# Reading a nanobody interface through its mutations

The starting design is a nanobody modelled against the DNA repair protein methylated-DNA--[protein]-cysteine S-methyltransferase. Every structure and every change in binding described here is a computed prediction, not a measurement.

Target sequence: MKLEGTDFQIKVWNELNKIPSGETKTYKEIAKILGNPKAARAVANACGKNPYPITIPCHRVIRSDGGLGGYSGEGGVEKKRQLLESEKNN

Starting nanobody: QVKLQQSGGGLVQPGGSLRLSCAASESISSTSVMGWYRQAPGNQRELVATINSGGDIEYADSVKGRFTISRDNAKNTVYLQMNNLEPGDTAVYYCNLLDFPNEYSALLYWGQGTQVTVSS

In silico complex, binder last:
Amino acid sequence: MKLEGTDFQIKVWNELNKIPSGETKTYKEIAKILGNPKAARAVANACGKNPYPITIPCHRVIRSDGGLGGYSGEGGVEKKRQLLESEKNN
Amino acid sequence: QVKLQQSGGGLVQPGGSLRLSCAASESISSTSVMGWYRQAPGNQRELVATINSGGDIEYADSVKGRFTISRDNAKNTVYLQMNNLEPGDTAVYYCNLLDFPNEYSALLYWGQGTQVTVSS
């Protein structure tokens, strides 16, 4: 069955799925990849609508300034930080 | 249409081990993520473990060090080895497959679930 989401949300989740453990991309980089270089906030909103955190690795997208941004998964931004640190040390 | 066949599960004493298997009926894409969720009575379905086609793994904190997920790409099969089982691991375990066959699609499949009961 198809996941429920807009075409844009599906495209964002598709791109998140490509980010390997131990790596990150910025919201702006994802927006560029999708052909909408000014859409970084919309990318962040789509990441927040991710129905399966961790399985779809929305925690691997951060701000261009190095800030973590948000995380809608259990444990909030602190869990996002822990996931990223764990993935880097592996 | 992909079909997920689960096997394994059952009743085991605390400290025991079980191995769950889940086979996809068709070859799955290089962008697929397979994993295990579980649901105990009265609770929401929760993530247990995921593995993508490249071997990239994540575990829930509650199972780290006790459970091991693995994948046999030739058999389109994911496994969950569950060691040192506790009564709190009692749940219905669901295999899932999330596949992104193209940029416009995200397809989610669930196995039918298997009961794991940890009781003395």
């Amino acid at each position: 069955m198809k996941l429920e989401g807009t075409d844009f949300q599906i495209k964002v989740w598709n791109e998140l799925n490509k980010i390997p453990s131990g790596e990150t991309k910025t919201y702006k980089e994802i927006a560029k990849i999708l052909g909408n270089p000014k859409a970084a906030r919309a990318v962040a909103n789509a990441c927040g609508k991710n129905p399966y955190p961790i399985t779809i690795p929305c925690h691997r997208v951060i701000r261009s300034d190095g800030g973590l941004g948000g995380y809608s998964g259990e444990g909030g931004v602190e869990k996002k930080r822990q996931l990223l640190e764990s993935e880097k040390n592996n | 249409q992909v079909k997920l066949q689960q096997s394994g599960g059952g009743l085991v004493q605390p400290g025991g081990s079980l191995r769950l298997s889940c086979a996809a009926s068709e070859s799955i894409s290089s962008t697929s993520v397979m994993g295990w969720y579980r649901q105990a009575p009265g609770n929401q379905r929760e993530l247990v473990a995921t593995i993508n086609s490249g071997g990239d793994i994540e575990y829930a904190d509650s199972v780290k060090g006790r459970f091991t997920i693995s994948r046999d790409n030739a058999k389109n099969t994911v496994y969950l080895q569950m060691n040192n089982l506790e009564p709190g691991d009692t749940a219905v375990y669901y295999c899932n497959l999330l596949d992104f066959p193209n940029e416009y699609s995200a397809l989610l499949y669930w196995g039918q679930g298997t009961q794991v009961t940890v009781s003395s």

Numbering is sequential along each chain and follows no antibody scheme.

The nanobody's CDR3 loop lies against the target's N-terminus and the helix after it. F100 packs on target W13, N14, N17 and I56, while A106 and L108 form backbone hydrogen bonds with target L3 and M1. In CDR2, D56 and E58 make salt bridges to target R60. Framework residues help cover target Y52, I54 and T55.

The starting design is the first running best. All mutations are in the nanobody.

## 1. V33L and F100K

Are V33L and F100K favourable for binding the target?

Result: No, they are predicted to be strongly unfavourable.

V33 in CDR1 packs on target T55, and F100 in CDR3 covers the patch around target W13. The variant has no reliable pose. Replacing an aromatic ring with a flexible, charged chain could be costly, but the bulkier L33 may also contribute.

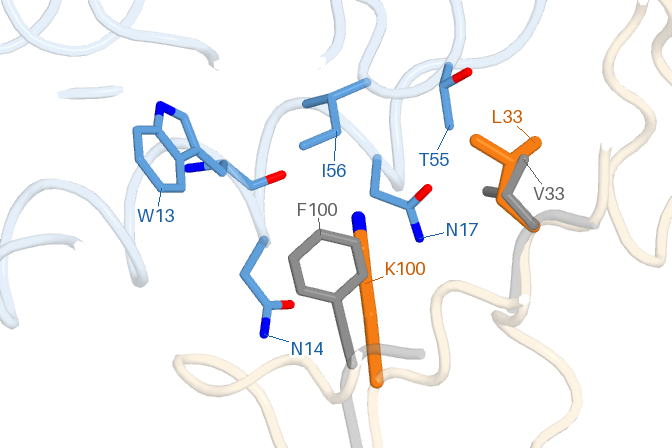
F100K and V33L are laid onto the earlier pose near target W13, N14, N17, T55 and I56, with old side chains gray, new ones orange and target residues blue. Only one of the repeated predictions is pictured each time, with dashes for its possible hydrogen bonds; the text goes by what most predictions agree on, which may be fewer bonds.

## 2. E103L

How does E103L stack up against the running best?

Result: It is predicted to fall far behind.

E103 in CDR3 only grazes target I10, K11 and N14, yet with leucine the nanobody cannot be placed confidently. Such light contacts do not explain the loss, though an acid may suit the nearby target lysines.

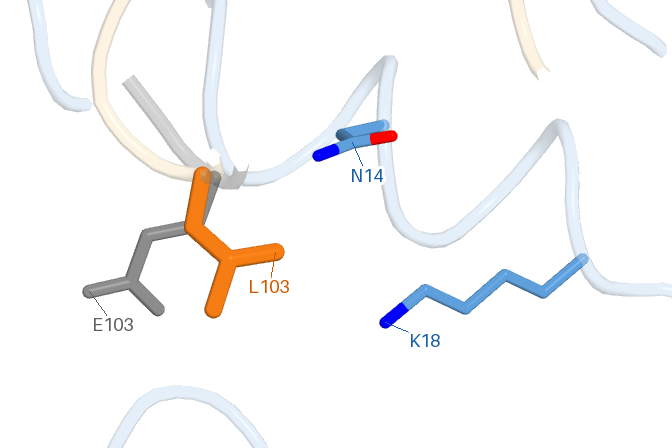
E103L is shown with target N14 and K18.

## 3. T31N and D56N

Would you expect T31N and D56N to destabilise the complex?

Result: No, the complex is predicted to be stabilised, and this design becomes the running best.

In CDR1, T31 offers a backbone hydrogen bond to target N17. N31 hydrogen-bonds to target N14 and N17 and packs on N17 and K18. An amide both donates and accepts hydrogen bonds, which plausibly suits this polar helix face.

In CDR2, N56 gives up the salt bridge to target R60, keeps its contacts with S21 and adds packing on P20. Neither mutation is tested alone, so the credit belongs to the pair.

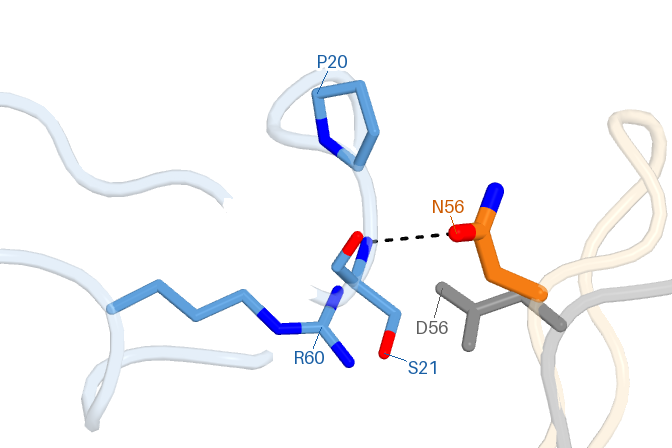
D56N is shown with target P20, S21 and R60.

## 4. T50S, E103D and L107R

Do T50S, E103D and L107R favour binding?

Result: No, the prediction is strongly unfavourable.

Without threonine's methyl group, S50 in CDR2 hardly reaches target T55. In CDR3, R107 loses leucine's packing on target K2, and A106 loses target I10. D103 gains a salt bridge to target K18, which apparently cannot offset the lost packing.

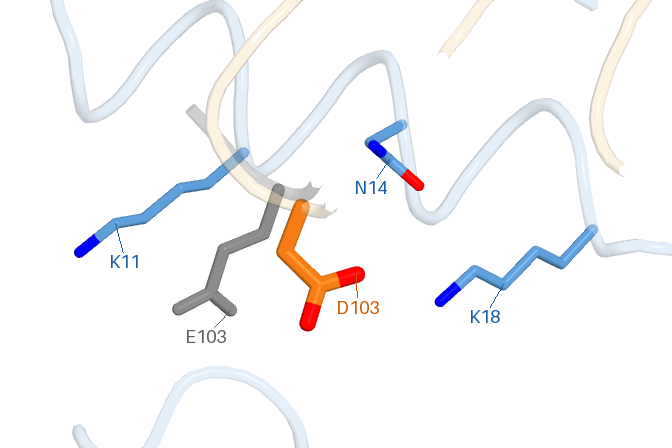
E103D is shown with target K11, N14 and K18.

## 5. E103W and L108F

How does the E103W, L108F variant compare with the running best?

Result: It comes out behind in predicted binding.

In CDR3, W103 packs on target K11, while Y104 loses that contact. F108 keeps leucine's backbone bond to target M1 and packing on Y52, and adds packing on M1, K2 and L3. Extra contact brings no gain here, perhaps because the tryptophan displaces its neighbour and removes a negative charge.

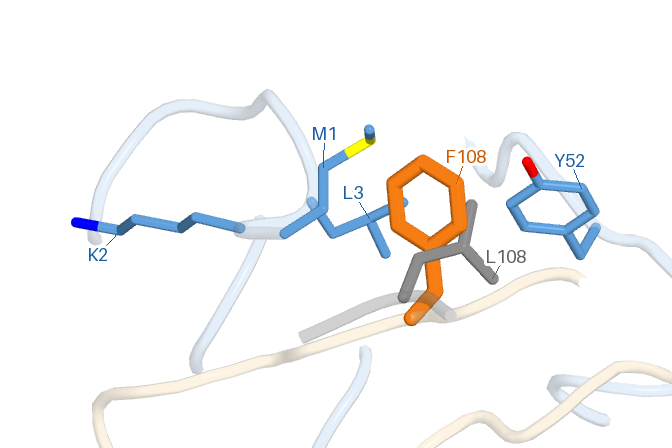
L108F is shown with target M1, K2, L3 and Y52.

## 6. F100V, N102L and L107H

Are F100V, N102L and L107H likely to destabilise the complex?

Result: Yes, severe destabilisation is predicted.

These CDR3 mutations affect F100's packing around target W13, N102's backbone bond to target N14 and L107's packing on target K2. No dependable pose emerges. Valine may be too small to replace the ring, but the three effects cannot be separated.

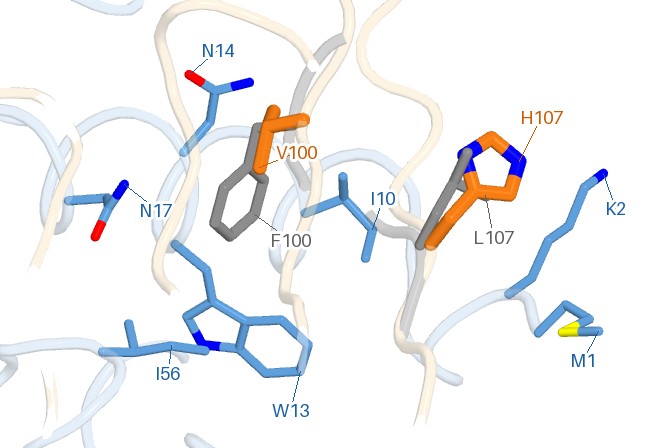
F100V and L107H are laid onto the earlier pose near target M1, K2, W13, N14 and N17.

## 7. E58Y

Is E58Y a favourable change for binding?

Result: Yes, it is predicted to be favourable, and it joins the running best.

E58 in CDR2 forms a salt bridge with target R60 but also presses against the like-charged target E87. Y58 drops both interactions, keeps the packing on target I54 and reaches L83. Relief of repulsion and added hydrophobic contact probably outweigh the lost bridge.

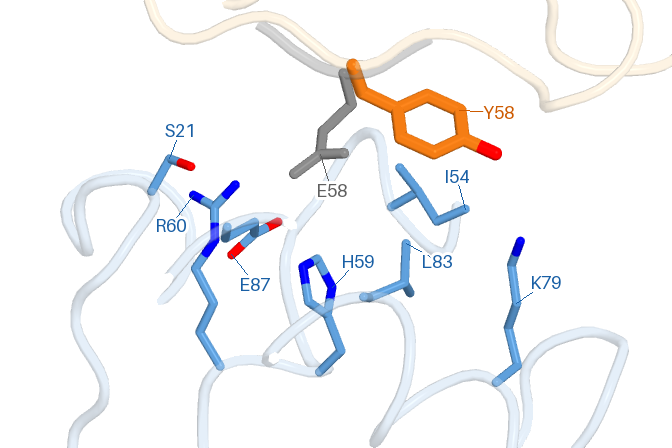
E58Y is shown with target I54, R60, L83 and E87.

## 8. Y58R, L107F and Y109Q

Where does the Y58R, L107F, Y109Q variant stand against the running best?

Result: It is predicted to be ahead, and it becomes the running best.

R58 leaves target I54 and L83, packs on S21 and E87, and forms a salt bridge with E87, despite lying near the positive R60. In CDR3, F107 still packs on target K2, and Q109 hydrogen-bonds to the backbone of target M1, which tyrosine only brushed.

Nanobody Y59, D61 and K64 gain hydrogen bonds to target N90, S86 and N89 respectively, while V33, L47 and T50 lose their packing on target I54 or T55. The new polar contacts at both target termini may explain the gain, though no mutation is isolated.

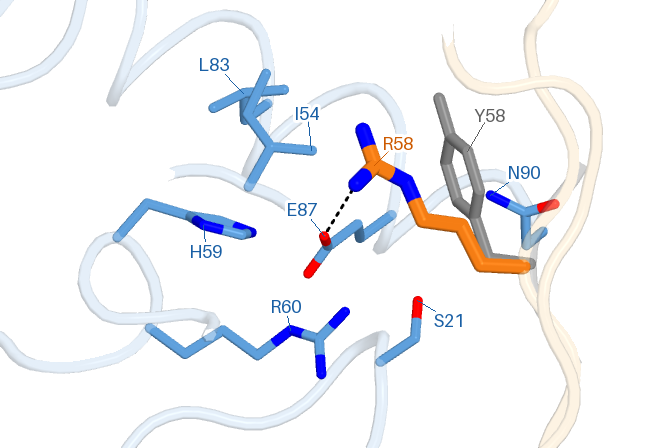
Y58R is shown with the old binder laid onto the new pose, near target S21, I54, R60, L83 and E87.

## 9. F100I

Would you expect F100I to destabilise the complex?

Result: Yes, a large loss of stability is predicted.

F100 packs on target W13, N14 and N17, and isoleucine leaves the pose unresolved. This single CDR3 mutation suggests that hydrophobicity is not enough: the patch seems to need the broad, flat ring.

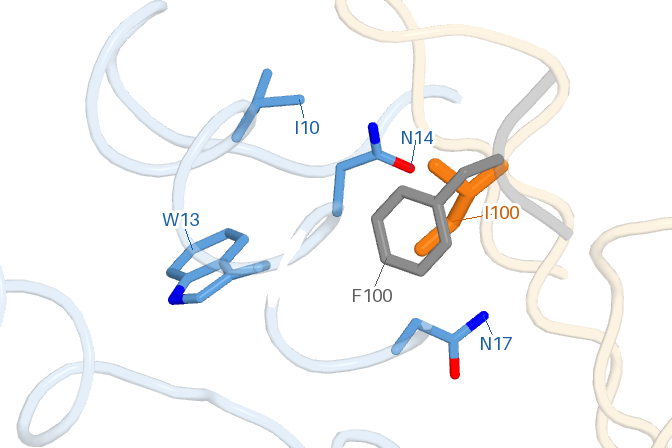
F100I is shown with target I10, W13, N14 and N17.

## 10. S105A and L108R

Are S105A and L108R favourable for binding?

Result: No, they are computed to be highly unfavourable.

Position 105 in CDR3 has little contact as either residue. R108 keeps the backbone bond to target M1 and adds a hydrogen bond to Y52, but stops packing on M1.

The pose shifts. Nanobody S32 and V33 gain contacts, while Y37 loses its bond to target T55 and N56 loses its hold on P20 and S21. A long, charged side chain may fit poorly in leucine's place.

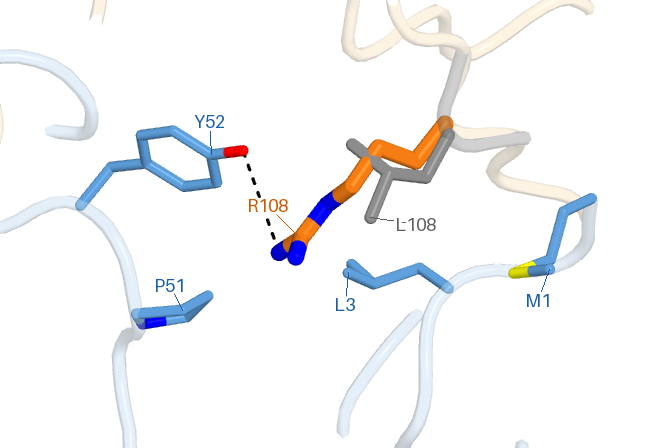
L108R is shown with the old binder laid onto the new pose, near target M1, L3, P51 and Y52.

## 11. Y104F and L108I

How does the Y104F, L108I variant stack up against the running best?

Result: Its predicted binding is far behind.

In CDR3, F104 still packs on target K11. I108 retains the backbone bond to target M1 and the contact with Y52, but loses packing on M1. Nanobody V33, L47 and T50 regain their contacts, while R58 stops packing on target S21 and E87. Leucine's shape or tyrosine's hydroxyl may matter, but the contacts hardly account for so large a drop.

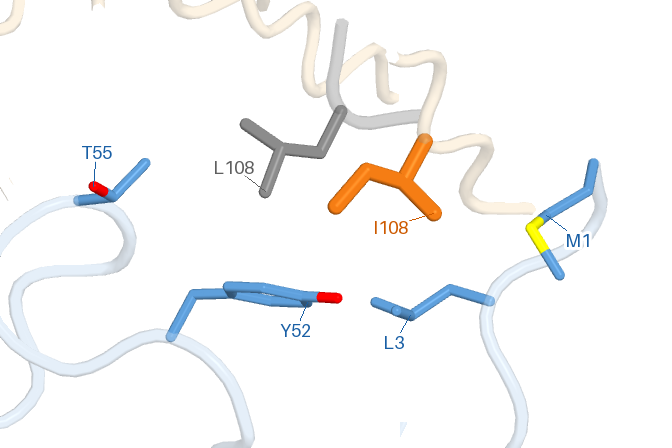
L108I is shown with target M1, L3, Y52 and T55.

## 12. N31E and V33R

Are N31E and V33R likely to destabilise the complex?

Result: Yes, the model predicts a much less stable complex.

In CDR1, E31 trades the asparagine's contacts with target N14, N17 and K18 for a backbone bond to N17. R33 hydrogen-bonds to target N17, which valine only skimmed, but N102 loses its bond to target N14. Losing the network around N14 is a plausible cause.

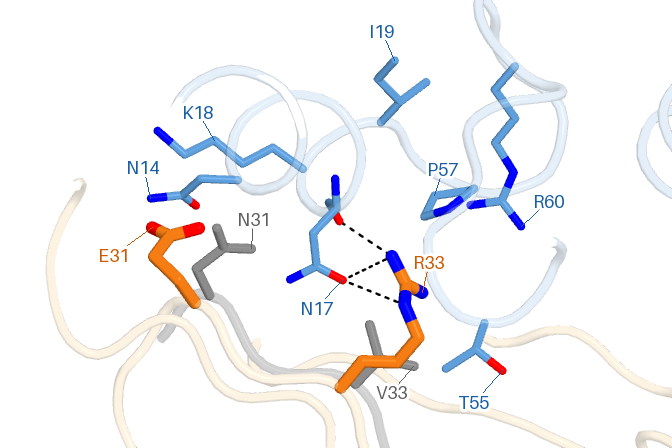
N31E and V33R are shown with target N14, N17, K18, T55 and R60.

## 13. V33D and F100M

Do V33D and F100M favour binding?

Result: No, they are predicted to be very unfavourable.

V33 makes little contact with target N17, while F100 packs on target W13, N14 and N17. The variant has no trustworthy pose. Flexible methionine may be a poor substitute for the ring, although the new charge at 33 could also hurt.

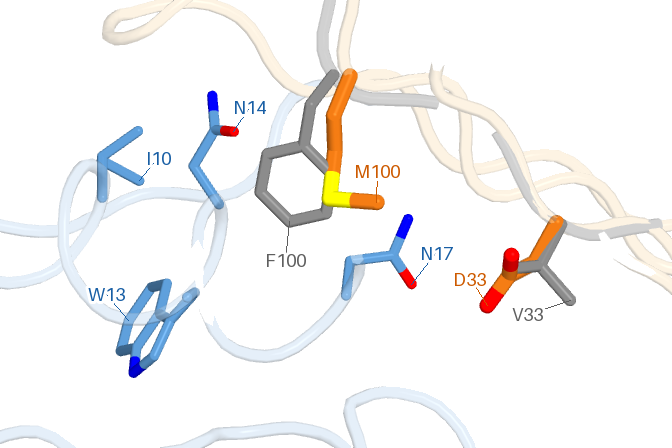
F100M and V33D are laid onto the earlier pose near target I10, W13, N14 and N17.

## 14. L98I

How does L98I compare with the running best?

Result: It is predicted to fall behind.

L98 in CDR3 packs on target N17, T55 and I56. I98 keeps I56 but exchanges the others for Y52. Nanobody V33 and L47 gain packing, while R58 loses target S21 and Y59 loses its bond to N90. Branching closer to the backbone may change how the nanobody sits.

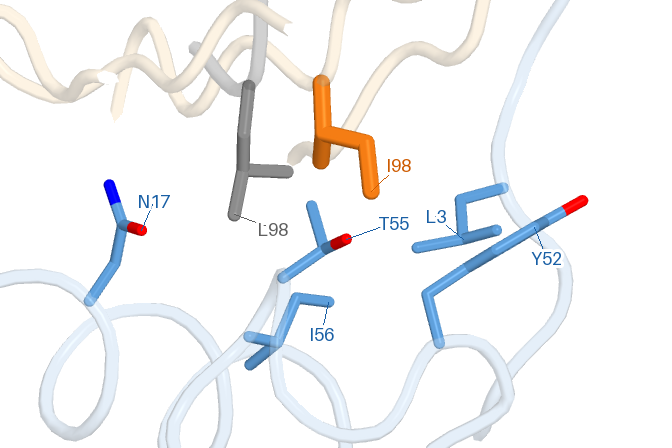
L98I is shown with target L3, N17, Y52, T55 and I56.

## 15. L98N

Would you expect L98N to destabilise the complex?

Result: No, predicted stability stays about the same, and the running best keeps L98.

N98 replaces leucine's packing with hydrogen bonds to target N17 and the backbone of T55, while L108 loses packing on target M1. Asparagine branches at the same point as leucine, unlike isoleucine, so shape may count for more than hydrophobicity here.

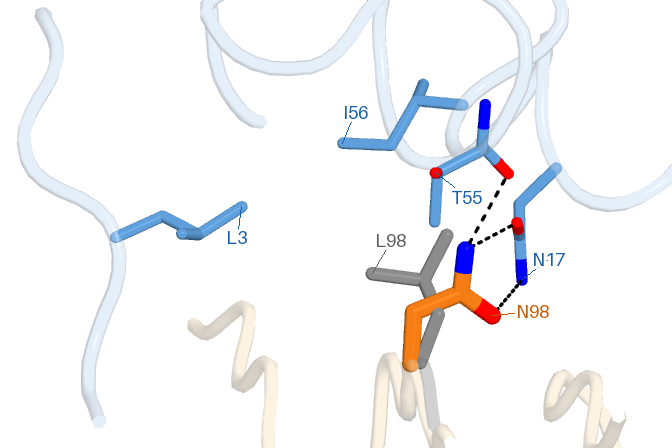
L98N is shown with target L3, N17, T55 and I56.

## 16. S32Y, F100S and Y104Q

Are S32Y, F100S and Y104Q favourable for binding?

Result: No, the predicted effect is strongly unfavourable.

S32 in CDR1, which only grazes target N17, becomes bulky. CDR3 loses the rings that pack around target W13 and on K11, and the pose becomes uncertain. F100S fits the pattern at that position, though the other mutations may contribute.

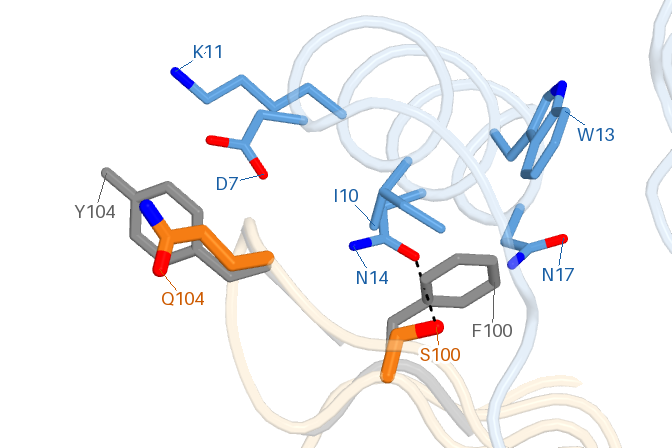
F100S and Y104Q are shown with target K11, W13, N14 and N17.

## What this target wants from a binder

The best overall is design 8, carrying T31N, D56N, E58R, L107F and Y109Q. It is predicted to bind far better than the start, with a confidently modelled interface.

Final nanobody: QVKLQQSGGGLVQPGGSLRLSCAASESISSNSVMGWYRQAPGNQRELVATINSGGNIRYADSVKGRFTISRDNAKNTVYLQMNNLEPGDTAVYYCNLLDFPNEYSAFLQWGQGTQVTVSS

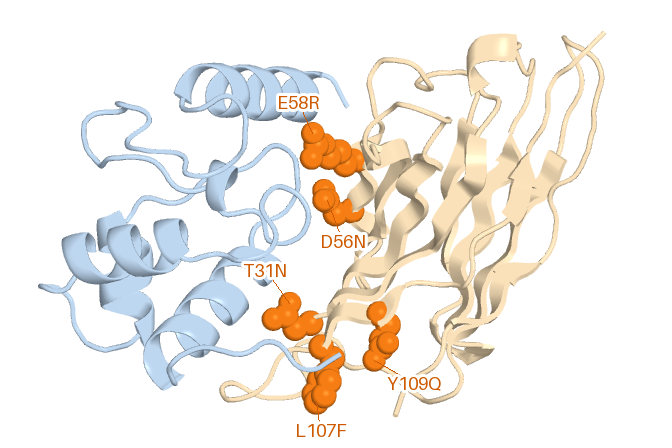
The whole final complex is shown with the target pale blue, the binder pale orange and the side chains that differ from the start as orange spheres.

Along the target's first helix, the predictions favour nanobody F100 against W13, N14 and N17, an amide at 31 for hydrogen bonding, and E103 and Y104 beside K11. At the target's N-terminus, they favour backbone pairing through A106 and L108, with F107 on K2 and Q109 bonded to M1.

Near target R60 and E87, tyrosine at 58 is predicted to do better than glutamate. The best design has arginine there, alongside a neutral N56 and polar contacts to the target's C-terminus. Position 98 accepts leucine or asparagine.

The predictions argue against replacing F100, putting leucine at 103 or putting isoleucine at 98. Every design that changes V33 or L108 also falls behind, though always with other mutations present. A new salt bridge or hydrogen bond is no assurance of progress when it comes at the expense of existing contacts.